# Mutating a nanobody against a bacterial CGGC domain-containing protein

The target is a CGGC domain-containing protein from bacteria.

Target sequence: MAKIAVLYCKKVKDHSCIACAKCYKGMAEKNGEYGRHDEIELVAMTDCGDCPGLVVPRVKVVSETAKNLDREIDTLHLGTCVKLAMETAKCPIDFDHLKPILENKFGIEVVLGTHAY

Starting nanobody, numbered sequentially along its chain: QVQLVESGGGLVQAGGSLRLSCAASGRTSSIRFMAWFRRAPGKEREFVAAIFWHGRSTYYTDSVKGRFTISRDHAKNTVSLQMNSLRPEDTAVYYCAAGRIPNYDDDDYDSWGQGTRVTVSA

Co-folded model of the target and the binder:
């Protein structure tokens, strides 16, 4: 059982992925990066804090909240929507830079990607 | 407290293989990150490999990439280090460590095993 959190792109969520249906389908089917887990318990979904991104402070709040509820997060997924924003738009999030920072600071495995396209 | 016991060390010829194991006991639910360190004669203890206990992400020092594989088994509360294509410079005492955050320095690990000796002969 993996306790996961998802950090998604705020702009994509607000405009085109309102219901998070692809993420829920991906968790149920274990497609995309969700396939790394045998079983999934979704603990939290949060956004990037909009551009330019407030990832570290948001993960701090999510991590602390999850610990207080006795549901400490094992894996943080940055959404496929974030990956797409990094690849095709001007999203300033730098995954290679942030991954070790978040992992060292919070003890949470950080993965780029969620559902399959 | 988490108690760690290493096993699997020994003498092996260069090019050979060895599998180290680390058994965890006590408050194992608090483990988030497991690592192997090694100390060669006359040298400081150095990071070898690590794995998130509840994840799949692994870390390796450059000199062992492609030769060593870290794995864990939650049912047995063990972490293992499969060491292939061993070289004389891999000769060291290997230590298992447990902590809550990934750190390549040994200062932040809460629990340590006693060590298991690996000798690789030319």
């Amino acid at each position: 059982m993996a306790k996961i959190a998802v950090l998604y792109c705020k702009k994509v969520k607000d405009h085109s992925c309102i219901a998070c249906a692809k993420c829920y389908k991906g968790m149920a089917e274990k497609n995309g990066e969700y396939g790394r887990h045998d079983e999934i318990e979704l603990v939290a979904m949060t956004d990037c804090g909009d551009c330019p991104g407030l990832v570290v402070p948001r993960v701090k709040v999510v991590s602390e909240t999850a610990k207080n509820l006795d549901r400490e997060i094992d894996t943080l997924h940055l959404g496929t929507c974030v990956k797409l924003a990094m690849e095709t738009a001007k999203c300033p999030i730098d995954f290679d830079h942030l991954k070790p920072i978040l992992e060292n600071k919070f003890g949470i495995e950080v993965v780029l990607g969620t559902h399959a396209y | 407290q988490v108690q760690l016991v290493e096993s699997g060390g020994g003498l092996v010829q260069a090019g050979g293989s060895l599998r180290l194991s680390c058994a965890a006991s006590g408050r194992t639910s608090s483990i988030r990150f497991m690592a192997w360190f090694r100390r060669a004669p006359g040298k400081e203890r150095e990071f070898v490999a690590a794995i998130f206990w509840h994840g799949r992400s692994t870390y390796y020092t450059d000199s062992v990439k492609g030769r060593f594989t870290i794995s864990r088994d939650h049912a047995k509360n063990t972490v293992s280090l499969q060491m292939n294509s061993l070289r004389p410079e891999d000769t060291a005492v290997y230590y298992c460590a447990a902590g809550r955050i990934p750190n390549y320095d040994d200062d932040d690990y809460d629990s340590w095993g006693q060590g298991t000796r690996v000798t690789v002969s030319a």

All structures and binding outcomes described here are computed predictions, not measurements.

## 1. H54L and N103E

The starting nanobody is the first reference, the design each candidate must beat. It has no reliable placement on the target, so the partners of its H54 (CDR2) and N103 (CDR3) are unknown. With H54L and N103E, predicted affinity falls. The candidate cannot be placed reliably either, so no contact explains the loss.

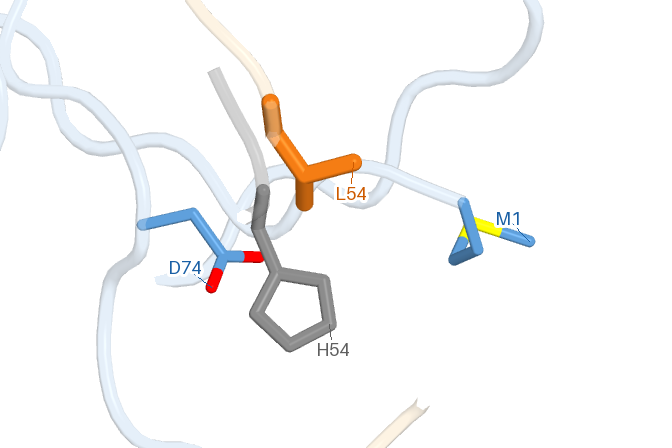
H54L with target M1 and D74, showing the old side chain in gray, the new one in orange and target residues in blue. The close-ups each come from a single predicted structure, whose polar contacts are dashed; the text goes by what most predictions agree on, which may be fewer bonds.

## 2. F52W and S57K

In CDR2, F52W enlarges an aromatic ring and S57K replaces a small polar side chain with a long, positive one. The pair is predicted to weaken binding, and the binding mode stays uncertain.

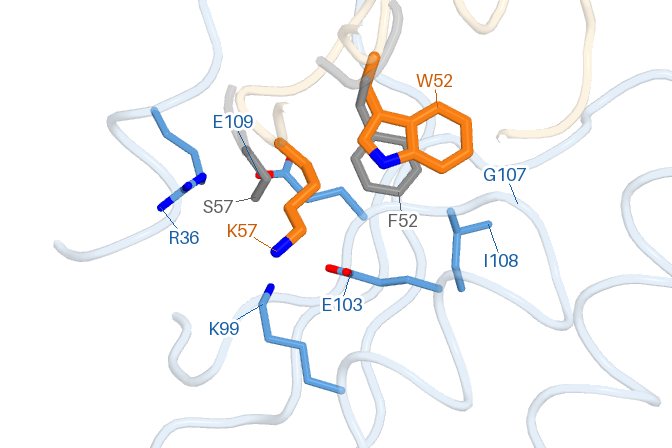
F52W and S57K with target R36, K99, E103 and G107 to E109.

## 3. R32H and Y59F

R32H shortens a CDR1 side chain and largely removes its charge, while Y59F deletes a hydroxyl in CDR2. Predicted affinity falls, with no dependable structure to show why.

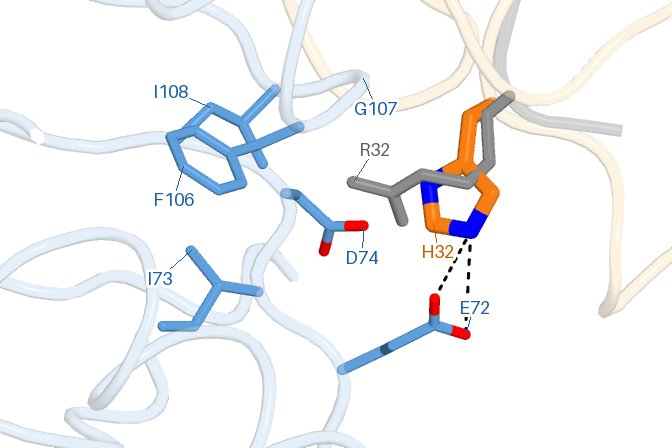
R32H with target E72 to D74 and F106 to I108.

## 4. R32Y and F52H

R32Y trades a positive charge for an aromatic ring, and F52H makes an existing ring smaller and more polar. Binding is predicted to weaken. The interface remains undefined.

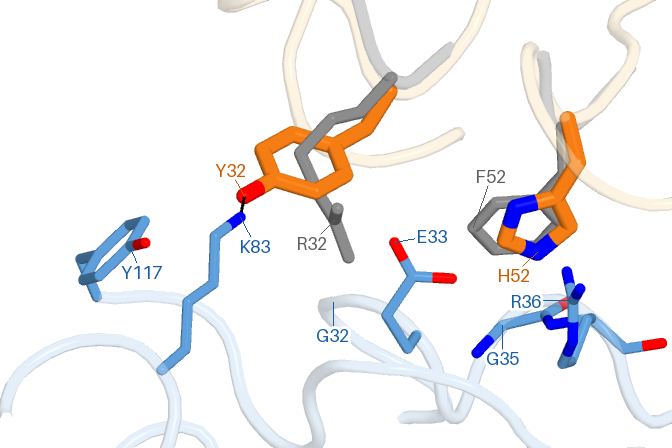
R32Y and F52H with target E33, R36, K83 and Y117, the old binder overlaid on the new pose.

## 5. Y59T and I101L

Y59T replaces a ring with a small, branched alcohol, and I101L shifts a hydrophobic branch in CDR3. Predicted affinity is essentially unchanged. The placement is still doubtful, and neither mutation is kept.

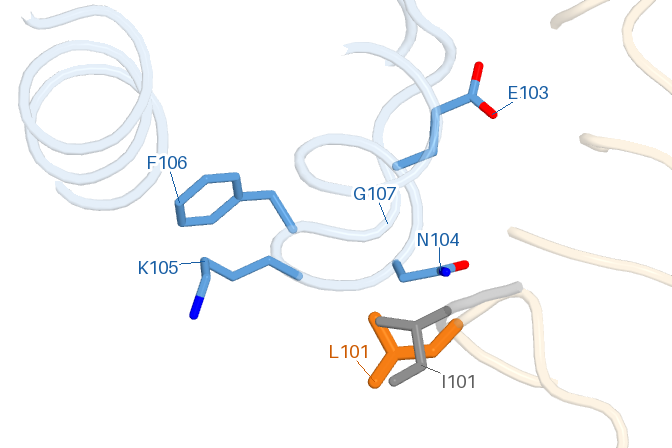
I101L with target E103 to G107.

## 6. R56Y and I101E

R56Y removes a positive charge from CDR2, and I101E adds a negative one to CDR3. Together they lower predicted affinity, and no trustworthy contacts emerge.

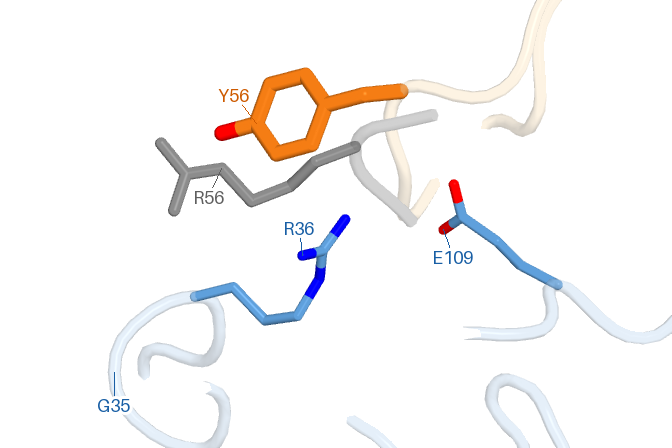
R56Y with target G35, R36 and E109.

## 7. S57W and I101K

S57W brings bulk to CDR2, while I101K puts a positive charge in CDR3. This candidate is predicted to bind more weakly, for reasons its uncertain pose cannot reveal.

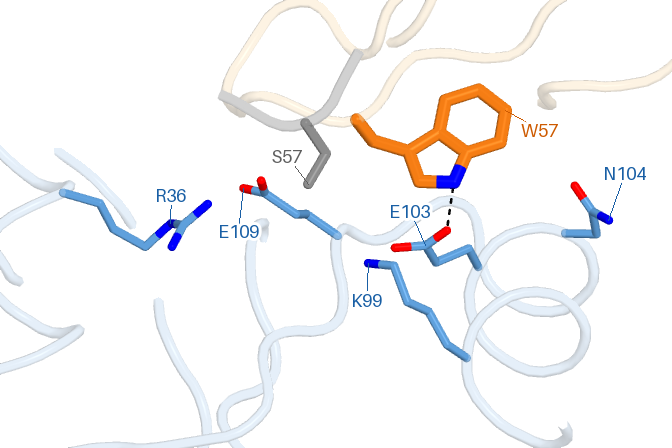
S57W with target R36, K99, E103, N104 and E109.

## 8. R32Y and H54R

R32Y takes an arginine from CDR1 as H54R adds one to CDR2. Predicted affinity falls. The pose is again unresolved, and the starting nanobody remains the reference.

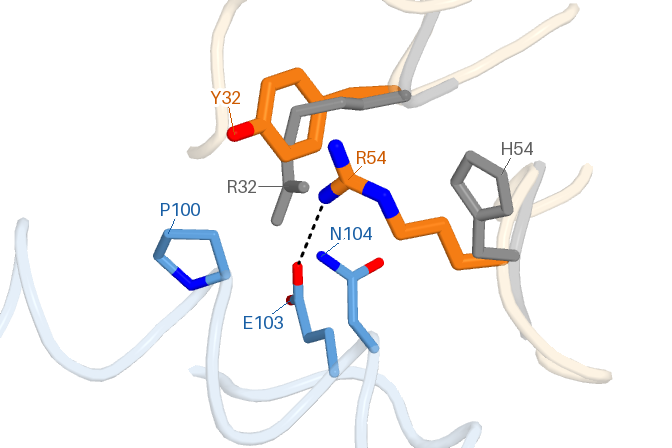
R32Y and H54R with target P100, E103 and N104, the old binder overlaid on the new pose.

## 9. F33I and R56E

F33I swaps a CDR1 ring for an aliphatic side chain, and R56E reverses a CDR2 charge. Neither old residue has an established partner. Predicted affinity rises sharply, and this candidate becomes the reference.

The nanobody now adopts a defined pose. Its E56 forms a salt bridge with R36 on a target helix and a backbone hydrogen bond to E109 on a target strand, whereas I33 makes no consistent target contact. Turning repulsion from target R36 into attraction is a plausible explanation, although I33 could help indirectly by shaping the loops.

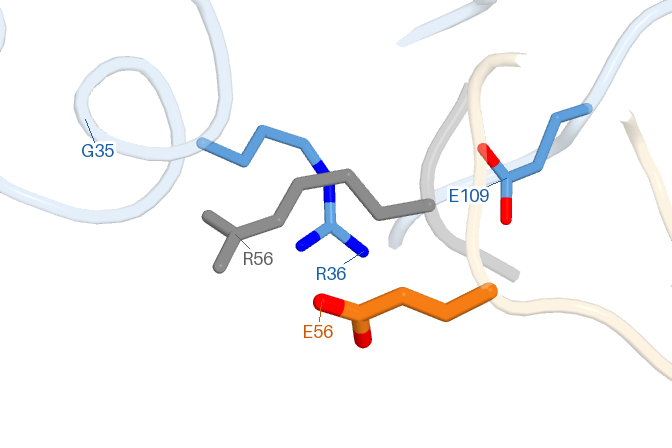
R56E with target G35, R36 and E109.

## 10. G55P and R100N

Binder G55 only grazes target E109, while R100 in CDR3 forms a salt bridge with target E72. G55P and R100N are predicted to weaken binding greatly and are discarded.

The pose becomes unreliable. Neutral asparagine cannot keep the salt bridge, and proline may forbid a backbone shape that glycine allows. Either could be responsible.

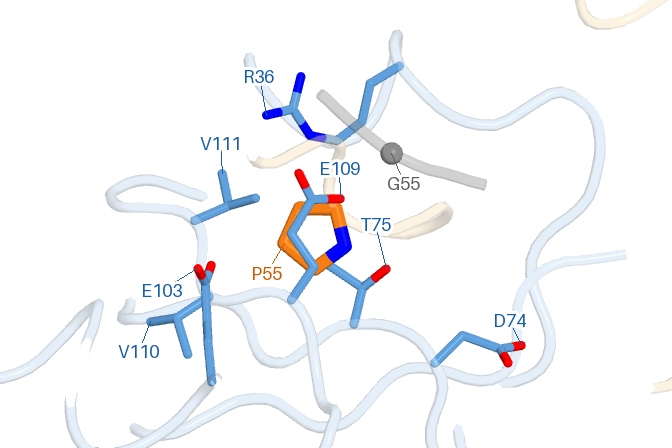
G55P overlaid on the reference pose, with target R36, D74 and E109 to V111.

## 11. I101L and N103R

In CDR3, I101 lightly brushes target N104, F106 and G107, and N103 just reaches target N104. With I101L and N103R, predicted affinity rises, and both are carried forward.

L101 now rests against target F106. R103 lies along target N104 and hydrogen-bonds to its backbone. Leucine's shape and arginine's reach probably fit CDR3 more closely to this helix end, though their contributions cannot be separated. I101L brought no net gain in candidate 5, with a different partner mutation and no settled pose.

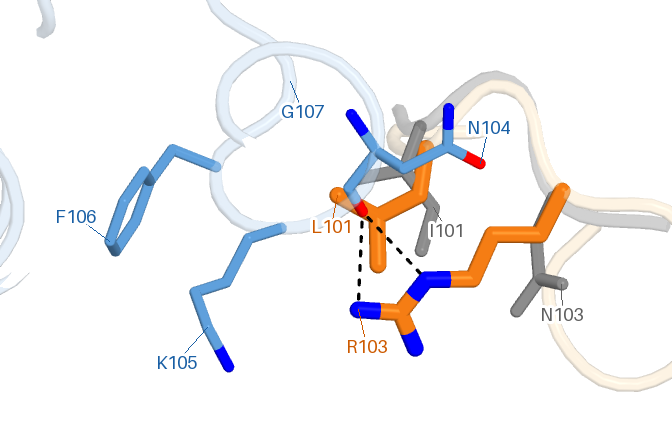
I101L and N103R with target N104 to G107.

## 12. F52H and R100W

Binder F52 lies against target E103, G107, I108 and E109. Binder R100 pairs with target E72 but also sits near the like-charged target K67. F52H and R100W send predicted affinity steeply down, so the reference stands.

No credible pose survives. Histidine may cover the surface less well than phenylalanine, and tryptophan gives up the salt bridge along with any repulsion.

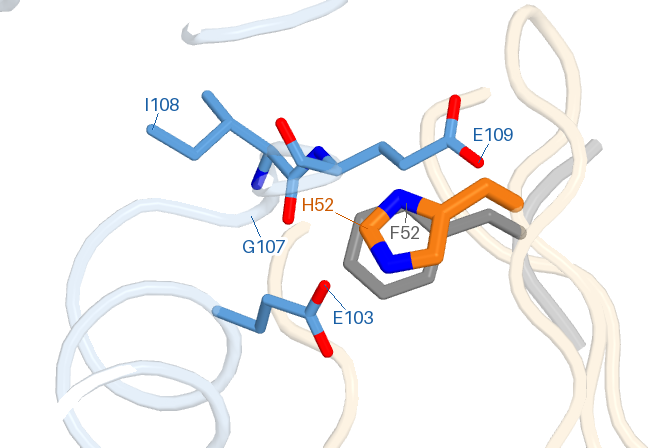
F52H with target E103 and G107 to E109.

## 13. E56R and R103Q

E56R restores the original arginine where E56 pairs with target R36. R103Q shortens the side chain lying along target N104. The combination is predicted to weaken binding and is dropped.

R56 keeps the backbone hydrogen bond to target E109 but presses its positive charge against target R36. Q103 still bonds to the backbone of target N104, without the packing. Both repulsion and lost contact area may contribute.

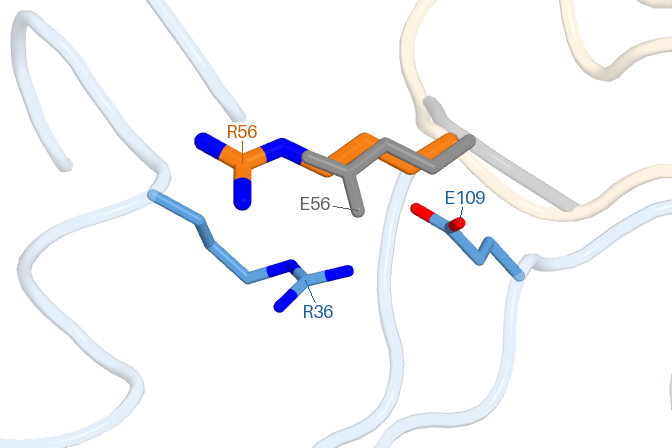
E56R with target R36 and E109.

## 14. E56R and R103N

The binder's partners for target R36 and N104 now both revert to their starting identities, through E56R and R103N. Predicted affinity falls, leaving the reference unchanged.

R56 again meets target R36, and N103 hardly reaches target N104. This fits a preference for an acid at binder position 56, though neither candidate tests that mutation alone.

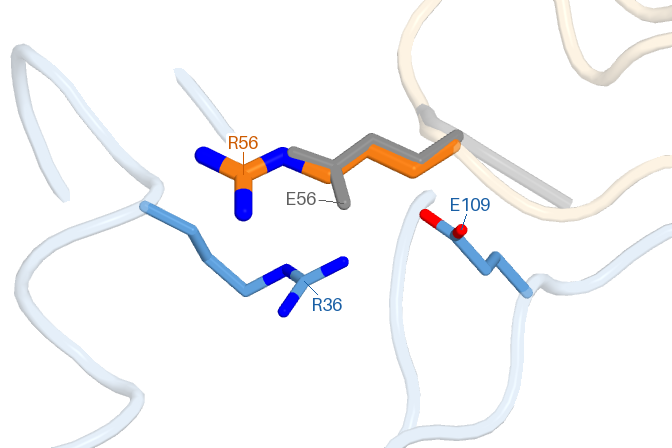
E56R in this candidate, with target R36 and E109.

## 15. H54R and S57T

Binder H54 has only marginal contact with target E109. S57 hydrogen-bonds to target K99, E103 and E109, and also meets that last residue through packing and a backbone hydrogen bond. H54R and S57T are predicted to strengthen binding, giving a new reference.

R54 forms a salt bridge with target D74. T57 loses the bond to target E103, keeps the other contacts and adds packing against target K99, plausibly through its extra methyl group. Elsewhere, binder R32 gives up its salt bridge to target D74, and binder Y59 no longer rests on target P100. The gains apparently outweigh these losses. H54R also appeared in the unfavorable candidate 8, so any benefit may depend on its surroundings.

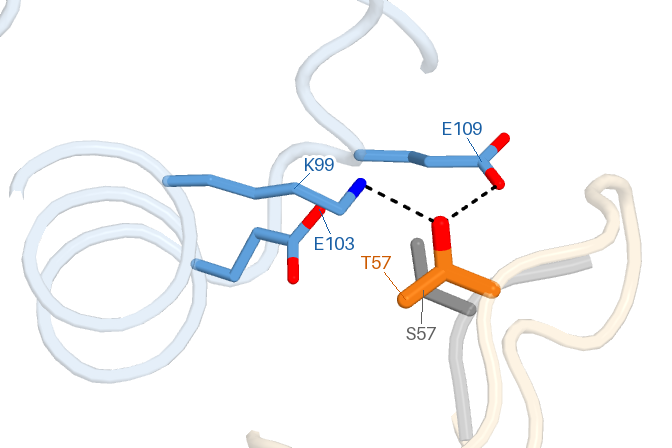
S57T with target K99, E103 and E109.

## 16. R100I and L101H

R100I replaces the charged partner of target E72, and L101H replaces the hydrophobic partner of target F106. Predicted affinity falls sharply, and neither is kept.

I100 merely skims target G107, and H101 sits loosely by target N104 to G107. Binder R103 also loses its packing with target N104, although Y59 regains contact with target P100. CDR3 probably suffers from losing charge pairing and close packing together.

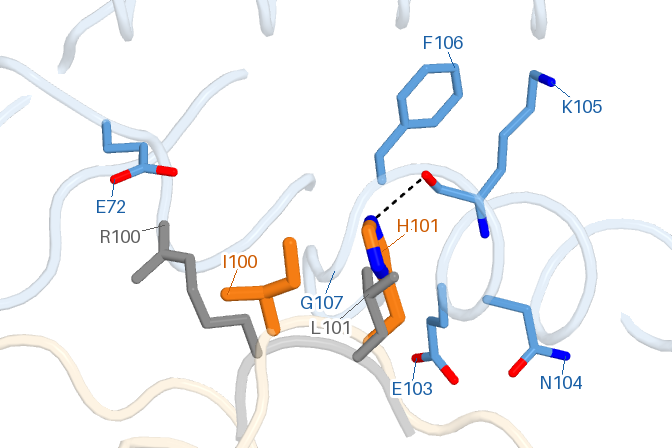
R100I and L101H with target E72 and E103 to G107.

## 17. R32V and R103L

Binder R32 lies against target E72, forms a salt bridge with it, and hydrogen-bonds to the backbone of target I73 and G107. Binder R103 engages target N104. R32V and R103L are predicted to weaken binding severely, and the reference holds.

The nanobody can no longer be placed with confidence. A likely reason is that hydrocarbon side chains cannot replace the arginines' polar bonds.

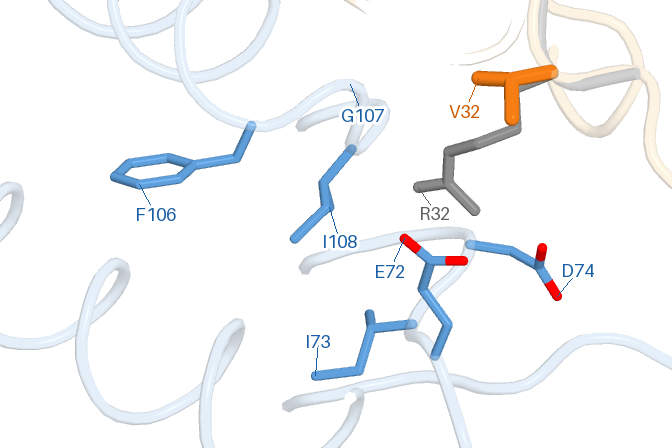
R32V overlaid on the reference pose, with target E72 to D74 and F106 to I108.

## 18. R100N and R103L

R100N and R103L replace the arginines that contact target E72 and N104, respectively. A large fall in predicted affinity follows, and the candidate is set aside.

N100 loses the salt bridge and only brushes target G107. L103 still lies against target N104 but makes no hydrogen bond to its backbone. Packing alone seems insufficient to replace these polar contacts.

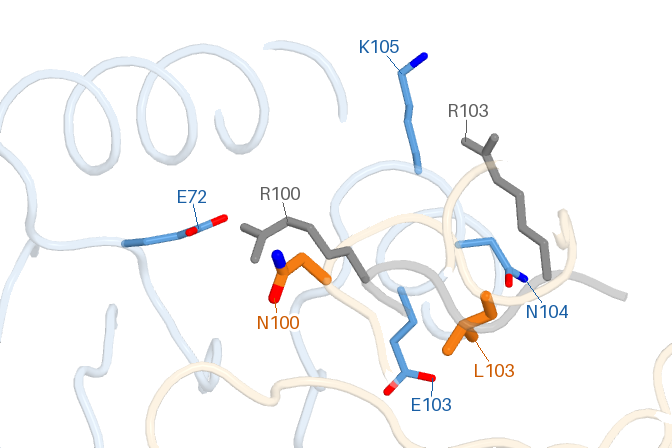
R100N and R103L with target E72 and E103 to K105.

## What the target wants from a binder

Candidate 15 is the best design overall, carrying F33I, H54R, R56E, S57T, I101L and N103R. Its predicted affinity is far above that of the starting nanobody, and its interface is modelled with moderate confidence.

Final sequence: QVQLVESGGGLVQAGGSLRLSCAASGRTSSIRIMAWFRRAPGKEREFVAAIFWRGETTYYTDSVKGRFTISRDHAKNTVSLQMNSLRPEDTAVYYCAAGRLPRYDDDDYDSWGQGTRVTVSA

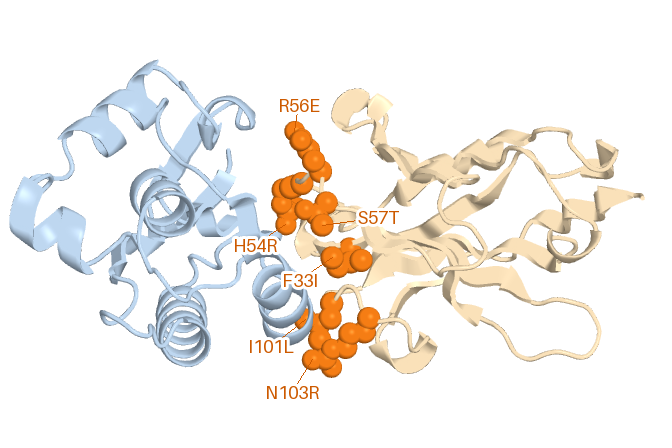
The final complex, with the target pale blue, the binder pale orange and side chains that differ from the start as orange spheres.

The predictions favor charges matched to each patch of the target. Binder arginines face an acidic loop, with R32 and R100 pairing with target E72 and R54 with target D74. Binder position 56 instead favors glutamate, opposite target R36.

They also favor a close fit along the target's strand and helix. In CDR2, E56 and the small, polar T57 make backbone hydrogen bonds to target E109, the ring of F52 covers target G107 to E109, and Y59 hydrogen-bonds to target E103. In CDR3, hydrophobic L101 meets target F106, P102 rests on target E103 and N104, and the long R103 both packs and hydrogen-bonds at target N104.

The predictions argue against a positive charge at binder position 56, histidine at 52 or 101, proline at 55, and replacing the arginines at 32, 100 or 103. Every candidate that replaces R100 shows a large predicted loss. Because all mutations come in pairs, each preference at a single position remains an inference.